The target is an acyl carrier protein from Lachnospiraceae.

Target sequence: MCNLEKYDEIFVDVFSIEEKNLNENIVRGAVKDWDSLGHVKLITTIEDVFNIMFDTEDILEFDSYDKGKEILKKYNITV

Starting minibinder sequence: SVVAEYDSREEDDDVIFSALAVIKFDPNTGLYRVYLIRVIFDKHTGLAEEDLKVFDIGVDSEDDLPTMAELLEGFN

In silico complex, binder last:
């Protein structure tokens, strides 16, 4: 699977949302299951799938689908 | 990789206290990273407050990892 497919599958699995709905509107506060538990599950799953460890600041700044793509560039992962 | 997950739940007449700790070993630093979540749900208002702390700890092995109670005390 390519990086984008892996990234999208994580969001689908963690938040139980449809892949076709993954866009700029997927932000914390607008996603029902994106509370702190969902956030930790999202972050740790991304770290495991891409074999990285986010800096603590990046974990806190990761507040949307689009922001997550931007943050992953710091770790040389293009999605 | 996640090496430990702890949870706790306590409830009285007014609130529900929930906590979750996820601990991962970071092979690059040799430290254990803790993702600690606390949630307080107010039964009277129906509102919740939550807090997430992310921090690293240095222990010699998984056998020396703190318990949930120790993590919650350190959160104060």
């Amino acid at each position: 699977m390519c990086n984008l497919e892996k990234y999208d599958e994580i969001f689908v699995d963690v938040f139980s949302i449809e892949e076709k709905n993954l866009n700029e509107n997927i932000v914390r506060g607008a996603v029902k299951d994106w509370d702190s538990l969902g956030h930790v599950k999202l972050i740790t799953t991304i770290e495991d799938v891409f074999n990285i460890m986010f800096d603590t600041e990046d974990i806190l700044e990761f507040d949307s689908y689009d922001k997550g793509k931007e943050i992953l560039k710091k770790y040389n992962i293009t999605v | 990789s996640v090496v430990a997950e702890y949870d706790s739940r306590e409830e009285d007449d007014d609130v529900i206290f929930s906590a979750l700790a996820v601990i991962k070993f970071d092979p690059n630093t040799g430290l254990y990273r803790v993702y600690l979540i606390r949630v307080i749900f107010d039964k009277h208002t129906g509102l919740a407050e939550e807090d997430l702390k992310v921090f690293d700890i240095g222990v010699d092995s998984e056998d020396d990892l703190p318990t949930m109670a120790e993590l919650l005390e350190g959160f104060n």

All structures and effects described here are computational predictions, evaluated at the binding interface rather than measured.

## Step 1: positions 33 and 50

The binder's mutations are R to E at position 33 and E to K at position 50. R33 rests against target M53 and hydrogen-bonds to the backbone of target F54, while E50 hydrogen-bonds to both backbone and side chain of target S36. If this pair is engineered into the binder, the target is predicted to find it a far looser partner.

The variant has no reliable docked arrangement, so its contacts are unknown. Either charge reversal could be responsible, and the starting design remains the running best.

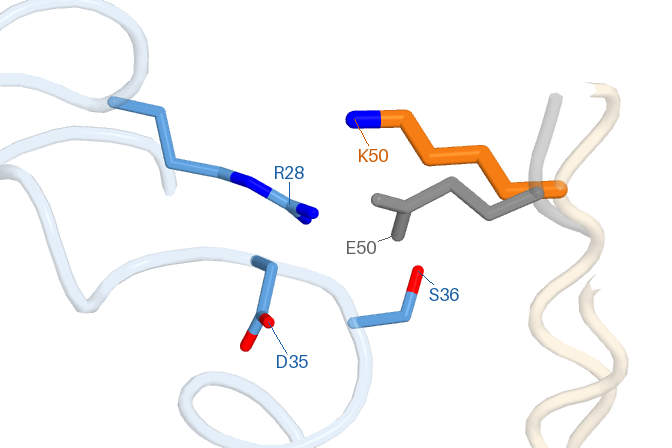
E to K at position 50, overlaid on the earlier design's pose, with the old side chain gray, the new one orange and target R28, D35 and S36 blue. Here and below, any dashes link polar atoms that lie close in one sampled model; the text goes by what most predictions agree on, which may be fewer bonds.

## Step 2: positions 1 and 33

This step combines S to T at position 1 with R to K at position 33. Binder S1 only grazes target D48, and R33 engages target M53 and F54. As a variant of the running best, the pair is a weaker binder in the prediction.

T1 and K33 keep the same contacts, which leaves the loss unexplained. Arginine's broad, flat tip may suit this site better, but neither mutation is tested alone. Both are dropped.

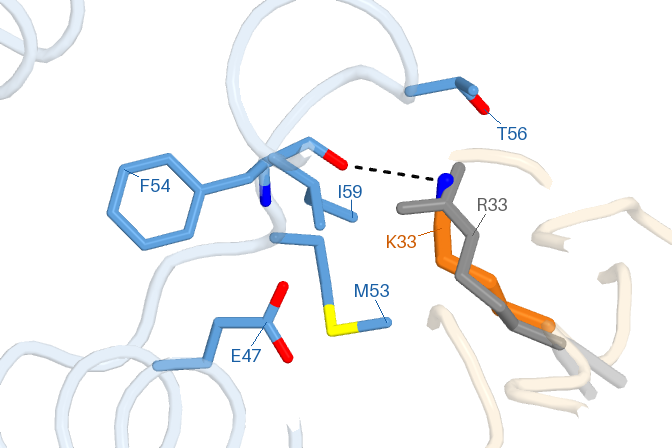
R to K at position 33, with target E47, M53, F54, T56 and I59.

## Step 3: position 39

The mutation is V to R at position 39, where the valine, on the binder's third strand, has no lasting contact with the target. Once assessed, the variant is predicted to perform like the running best.

The arginine finds no steady partner either, which probably explains the result, although binder K24 gains a hydrogen bond to the backbone of target T44. Valine stays.

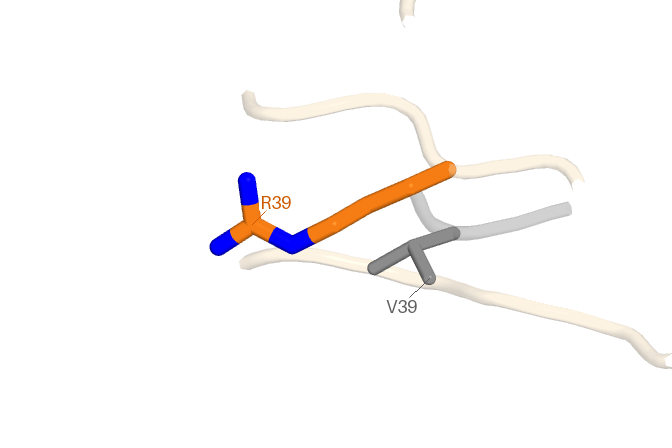
V to R at position 39, with no target residue near enough to show.

## Step 4: position 54

Here V to N at position 54 replaces a fourth-strand valine that lies against target T56 and I59. For this mutation, the model expects binding to fall sharply.

The asparagine touches and hydrogen-bonds to T56 but leaves I59, and packing shifts around target V40. A new hydrogen bond apparently does not repay the cost of placing a polar amide at a hydrophobic contact. The running best is unchanged.

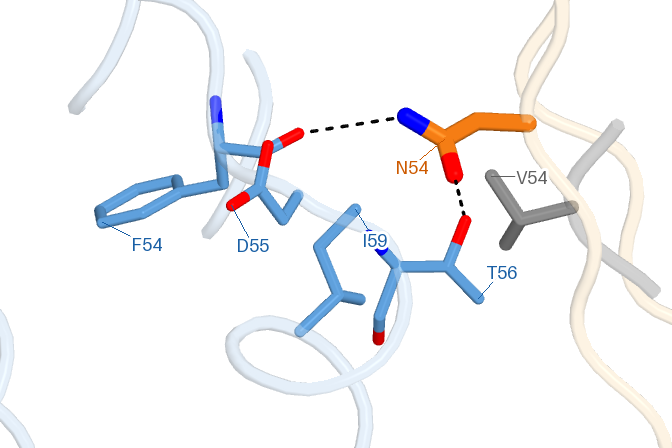
V to N at position 54, with target F54, D55, T56 and I59.

## Step 5: position 37

The mutation I to V at position 37 trims a third-strand side chain that sits against S36, L37 and V40 on a target helix. The predicted consequence is strengthened binding.

Valine keeps those partners while its neighbors rearrange. Binder L20 reaches target V40, binder Y35 leans on target E47, and binder V39 meets target L37, although binder V22 and L52 leave V40. Removing a little bulk plausibly lets the sheet settle better against the helix. This variant becomes the running best.

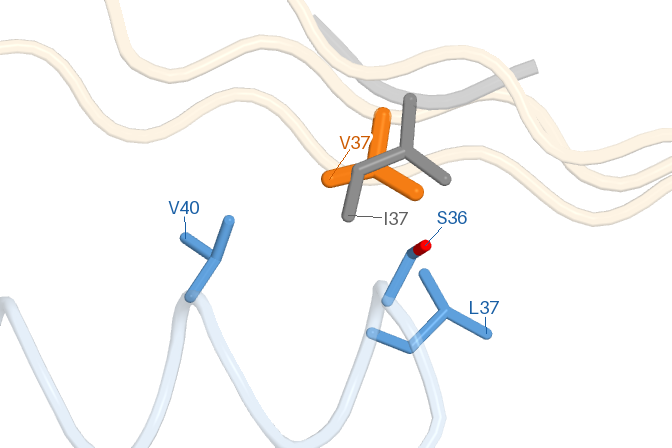
I to V at position 37, with target S36, L37 and V40.

## Step 6: position 24

This step makes K to H at position 24, on the second strand. The lysine lies along target T44 and M53 and forms salt bridges with target E47 and D48. Applied to this binder, the mutation yields a far looser predicted binder of the target.

Histidine hydrogen-bonds to E47 and touches it and M53, but the salt bridges disappear. Being shorter and mostly uncharged, it probably cannot satisfy this acidic patch. Lysine stays.

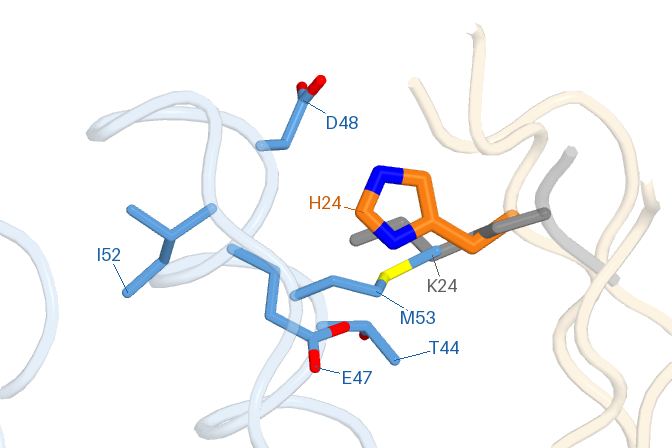
K to H at position 24, with target T44, E47, D48, I52 and M53.

## Step 7: positions 35 and 54

The mutations are Y to Q at position 35 and V to F at position 54. Binder Y35 covers target V40, T44 and E47 and hydrogen-bonds to E47, while binder V54 touches target I59. If both are engineered in, the target is expected to find the binder a much looser partner.

Glutamine retains only V40, whereas phenylalanine spreads over target T56, I59 and L60. Losing the tyrosine's contacts is a likely cost, but crowding by the new ring could also contribute. Neither is kept.

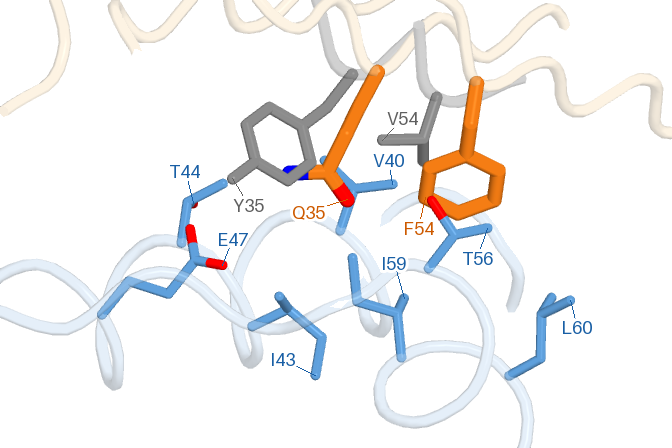
Y to Q at position 35 and V to F at position 54, with target V40, I43, T44, E47, T56, I59 and L60.

## Step 8: position 39

The mutation V to R at position 39 returns, now in a design where the valine touches target L37. As a variant of the running best, it is modelled as an about equally effective binder.

Arginine keeps that contact without forming a salt bridge. Binder S18 gains target L37 while binder Y35 loses target V40, changes that may offset each other. The mutation is not carried forward.

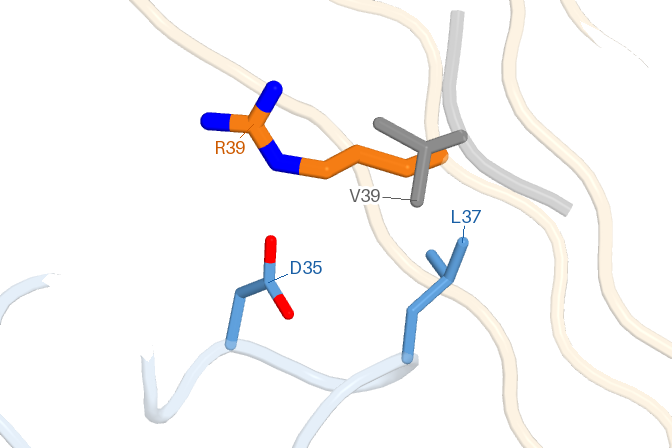
V to R at position 39, with target D35 and L37.

## Step 9: positions 18 and 24

This step pairs S to A at position 18 with K to Y at position 24. Binder S18 just brushes target L37, and K24 bridges to target E47 and D48. On assessment, the variant is predicted to underperform the running best by a wide margin.

The model cannot place it on the target with confidence. Removing the positive charge is a plausible cause, given step 6, though the alanine's share is unknown. Both mutations are discarded.

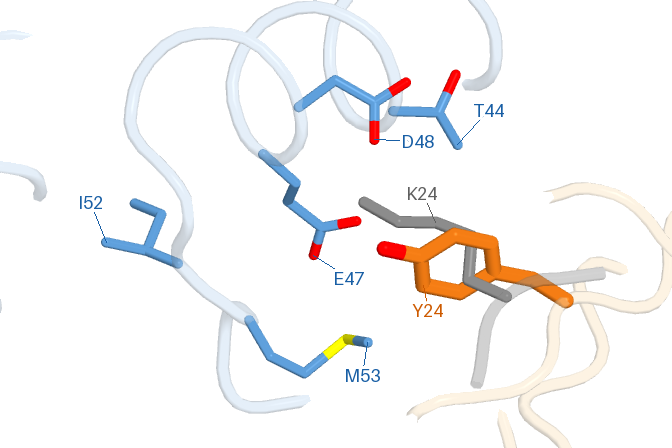
K to Y at position 24, with target T44, E47, D48, I52 and M53.

## Step 10: position 50

The mutation is E to H at position 50, on the fourth strand. The glutamate hydrogen-bonds to the backbone and side chain of target S36, close to the similarly charged target D35. Here the model expects binding to fall.

Histidine still touches and hydrogen-bonds to S36 but loses the backbone bond, and binder Y35 and V39 shed some packing. That backbone bond seems to be worth more than relief from charge repulsion. Glutamate stays.

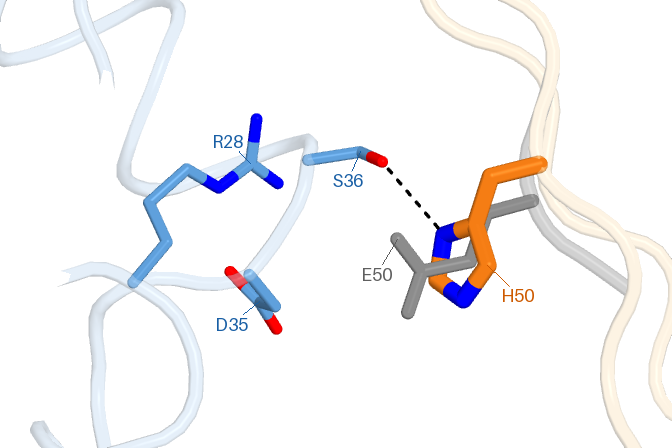
E to H at position 50, with target R28, D35 and S36.

## Step 11: position 13

Here D to E at position 13 lengthens a binder loop residue that has no regular partner on the target. The computed consequence is preserved binding.

Glutamate also makes no stable contact, so this conservative change probably matters little to the interface. The running best stays as it is.

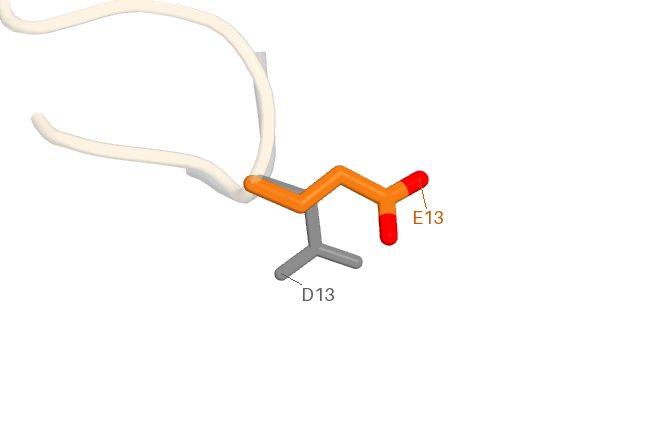
D to E at position 13, with no target residue near enough to show.

## Step 12: positions 18 and 24

The mutations are S to W at position 18 and K to M at position 24. Binder S18 scarcely reaches target L37, while K24 pairs with target E47 and D48. Applied together, they yield a much looser binder in the model.

Tryptophan rests on L37, and methionine lies against target T44, E47 and D48 without salt bridges. Binder E50 also loses its backbone bond to target S36, and binder V54 leaves target I59. Packing appears unable to replace charge, although the bulky tryptophan may also disturb the fit. Neither is retained.

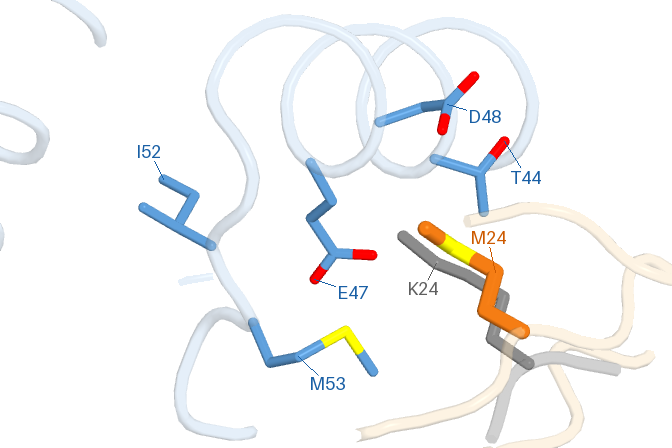
K to M at position 24, with target T44, E47, D48, I52 and M53.

## Step 13: positions 2 and 39

This step combines V to R at position 2 with V to R at position 39. Binder V2, on the first strand, only skims target D48, and V39 touches target L37. If both are engineered in, the target is predicted to find the binder a tighter partner.

R2 forms a salt bridge with D48 and hydrogen-bonds to the backbone and side chain of target T44. R39 keeps L37 and now bridges to target D35, while binder S18 also settles on L37. Since R39 alone makes little difference, R2 probably matters, either by itself or together with R39. Both enter the running best.

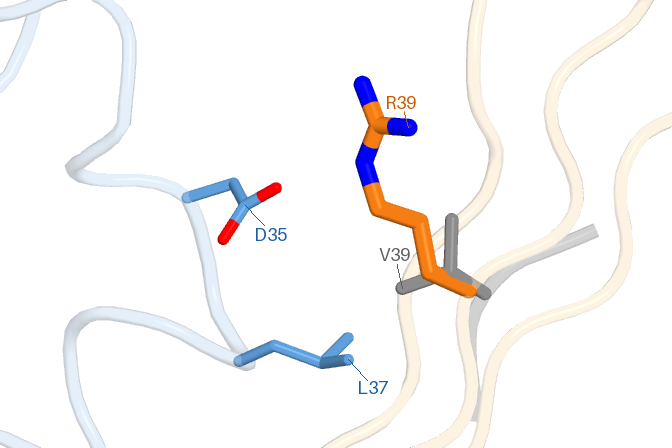
V to R at position 39, with target D35 and L37.

## Step 14: position 50

The mutation E to S at position 50 shortens the residue that holds target S36 by backbone and side chain. As a variant of the running best, this is predicted to be a weaker binder.

Serine keeps only a side-chain hydrogen bond to S36, and binder S18, K24 and R39 each lose some packing. It is probably too short to reach the target backbone, and is not adopted.

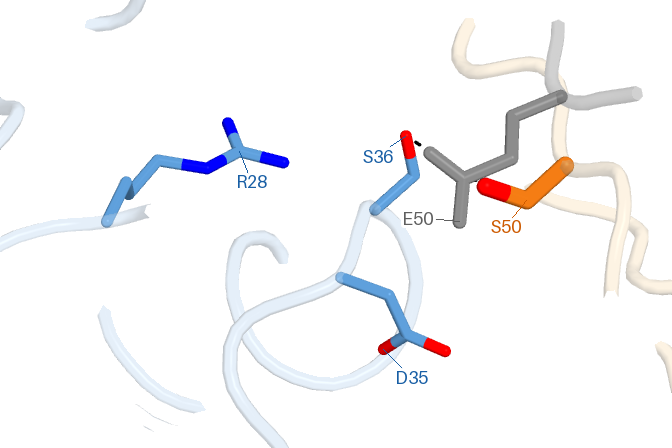
E to S at position 50, with target R28, D35 and S36.

## Step 15: position 50

Now E to K at position 50 is made alone, replacing the glutamate bonded to target S36 beside target D35. When assessed, the variant falls far short of the running best in predicted binding.

Lysine hardly reaches either residue, and binder R39 loses its packing against target D35 and L37. A positive charge might look attractive near D35, but lysine cannot accept a hydrogen bond from a backbone NH, and it may be repelled by binder R39 or target R28. Glutamate stays.

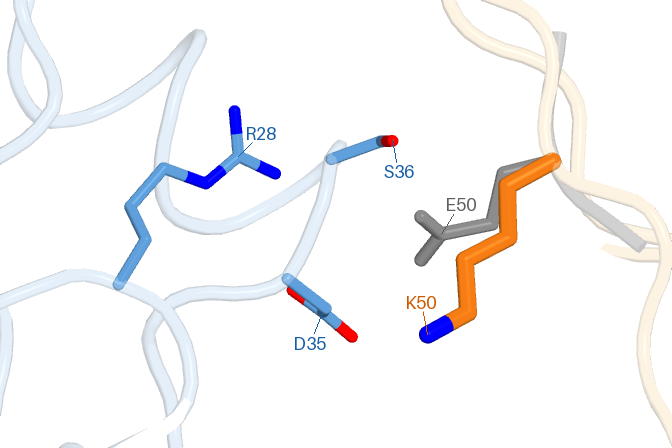
E to K at position 50, with target R28, D35 and S36.

## Step 16: position 37

The mutation is V to A at position 37, where the valine contacts target S36, L37 and V40. For this change, the model expects binding to rise.

Alanine keeps S36 and L37, and binder V22 takes up V40. Binder E50 no longer has its charge close to target D35, although binder R39 leaves target L37. As in step 5, less bulk here seems to let the surrounding residues fit better. Alanine joins the running best.

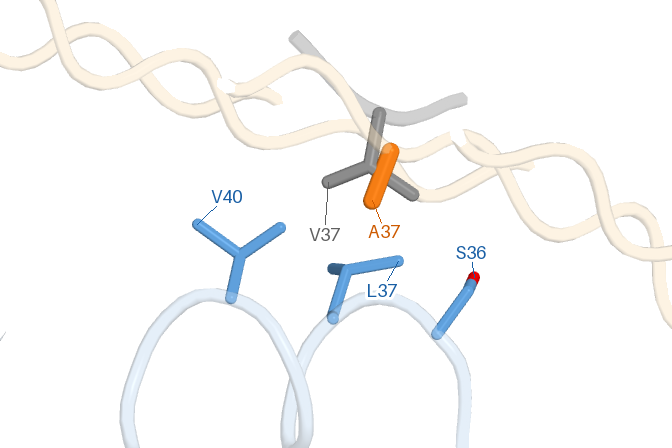
V to A at position 37, with target S36, L37 and V40.

## Step 17: position 36

This step makes L to I at position 36, where the leucine has only a glancing contact with target V40. The expected consequence is essentially unchanged binding.

Isoleucine has no persistent target contact. Side chains alternate faces along a strand, so this one probably points away from the surface formed by binder Y35 and A37. Leucine stays.

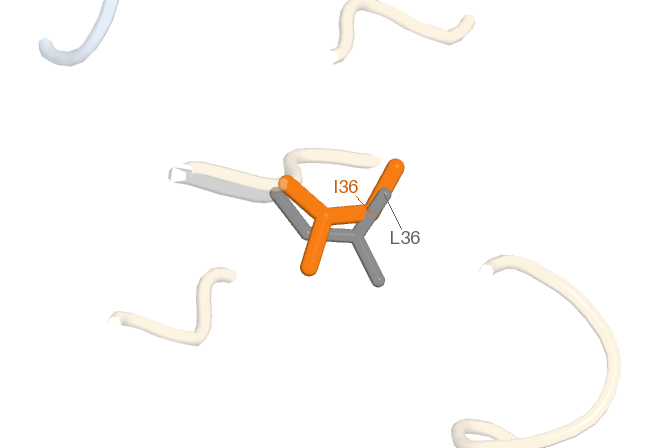
L to I at position 36, with no target residue near enough to show.

## Step 18: position 18

The mutation S to T at position 18 adds a methyl group to a second-strand residue resting on target L37. Applied to this design, it yields a binder predicted to be about equivalent to the running best.

Threonine only brushes L37, which suggests that this contact contributes little. Serine is retained.

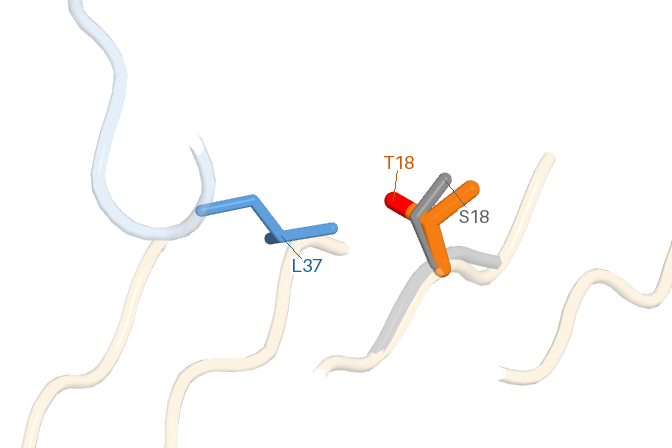
S to T at position 18, with target L37.

## The resulting design

The best design overall comes from step 16 and differs from the start by R2, A37 and R39. It is predicted to bind far better than the starting design, and its interface is modelled with confidence.

Final sequence: SRVAEYDSREEDDDVIFSALAVIKFDPNTGLYRVYLARRIFDKHTGLAEEDLKVFDIGVDSEDDLPTMAELLEGFN

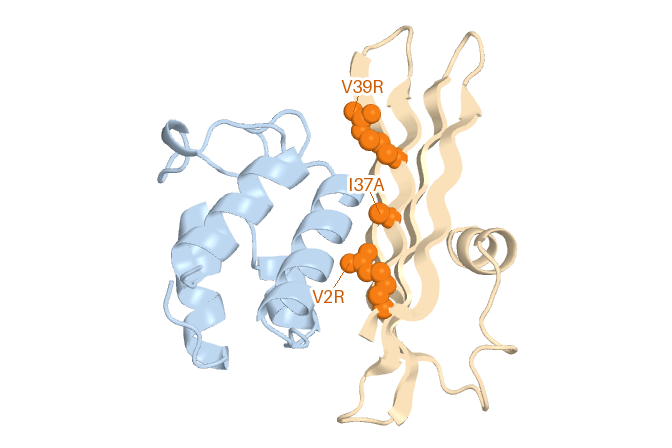
The final complex, with the target pale blue, the binder pale orange and the side chains that differ from the start as orange spheres.

## What this target wants

The predictions favor a sheet with a hydrophobic center and long, positive side chains facing the target's acids. Binder K24 pairs with target E47 and D48, while R2 and R39, beneficial as a pair, reach target D48 and D35 respectively. Position 50 instead favors glutamate, apparently for its bond to the backbone of target S36.

In the center, binder L20, V22, Y35 and L52 cover target V40, with the tyrosine also hydrogen-bonding to target E47. Binder position 37 does best with alanine, the smallest residue tried. Binder V54 supplies a compact nonpolar contact with target I59, and R33 holds target M53 and the backbone of target F54.

The predictions argue against removing the charge at binder position 24, replacing E50 (especially with lysine) or putting a polar amide at position 54. Replacing R33 or Y35 also looks risky, though that evidence comes only from paired mutations.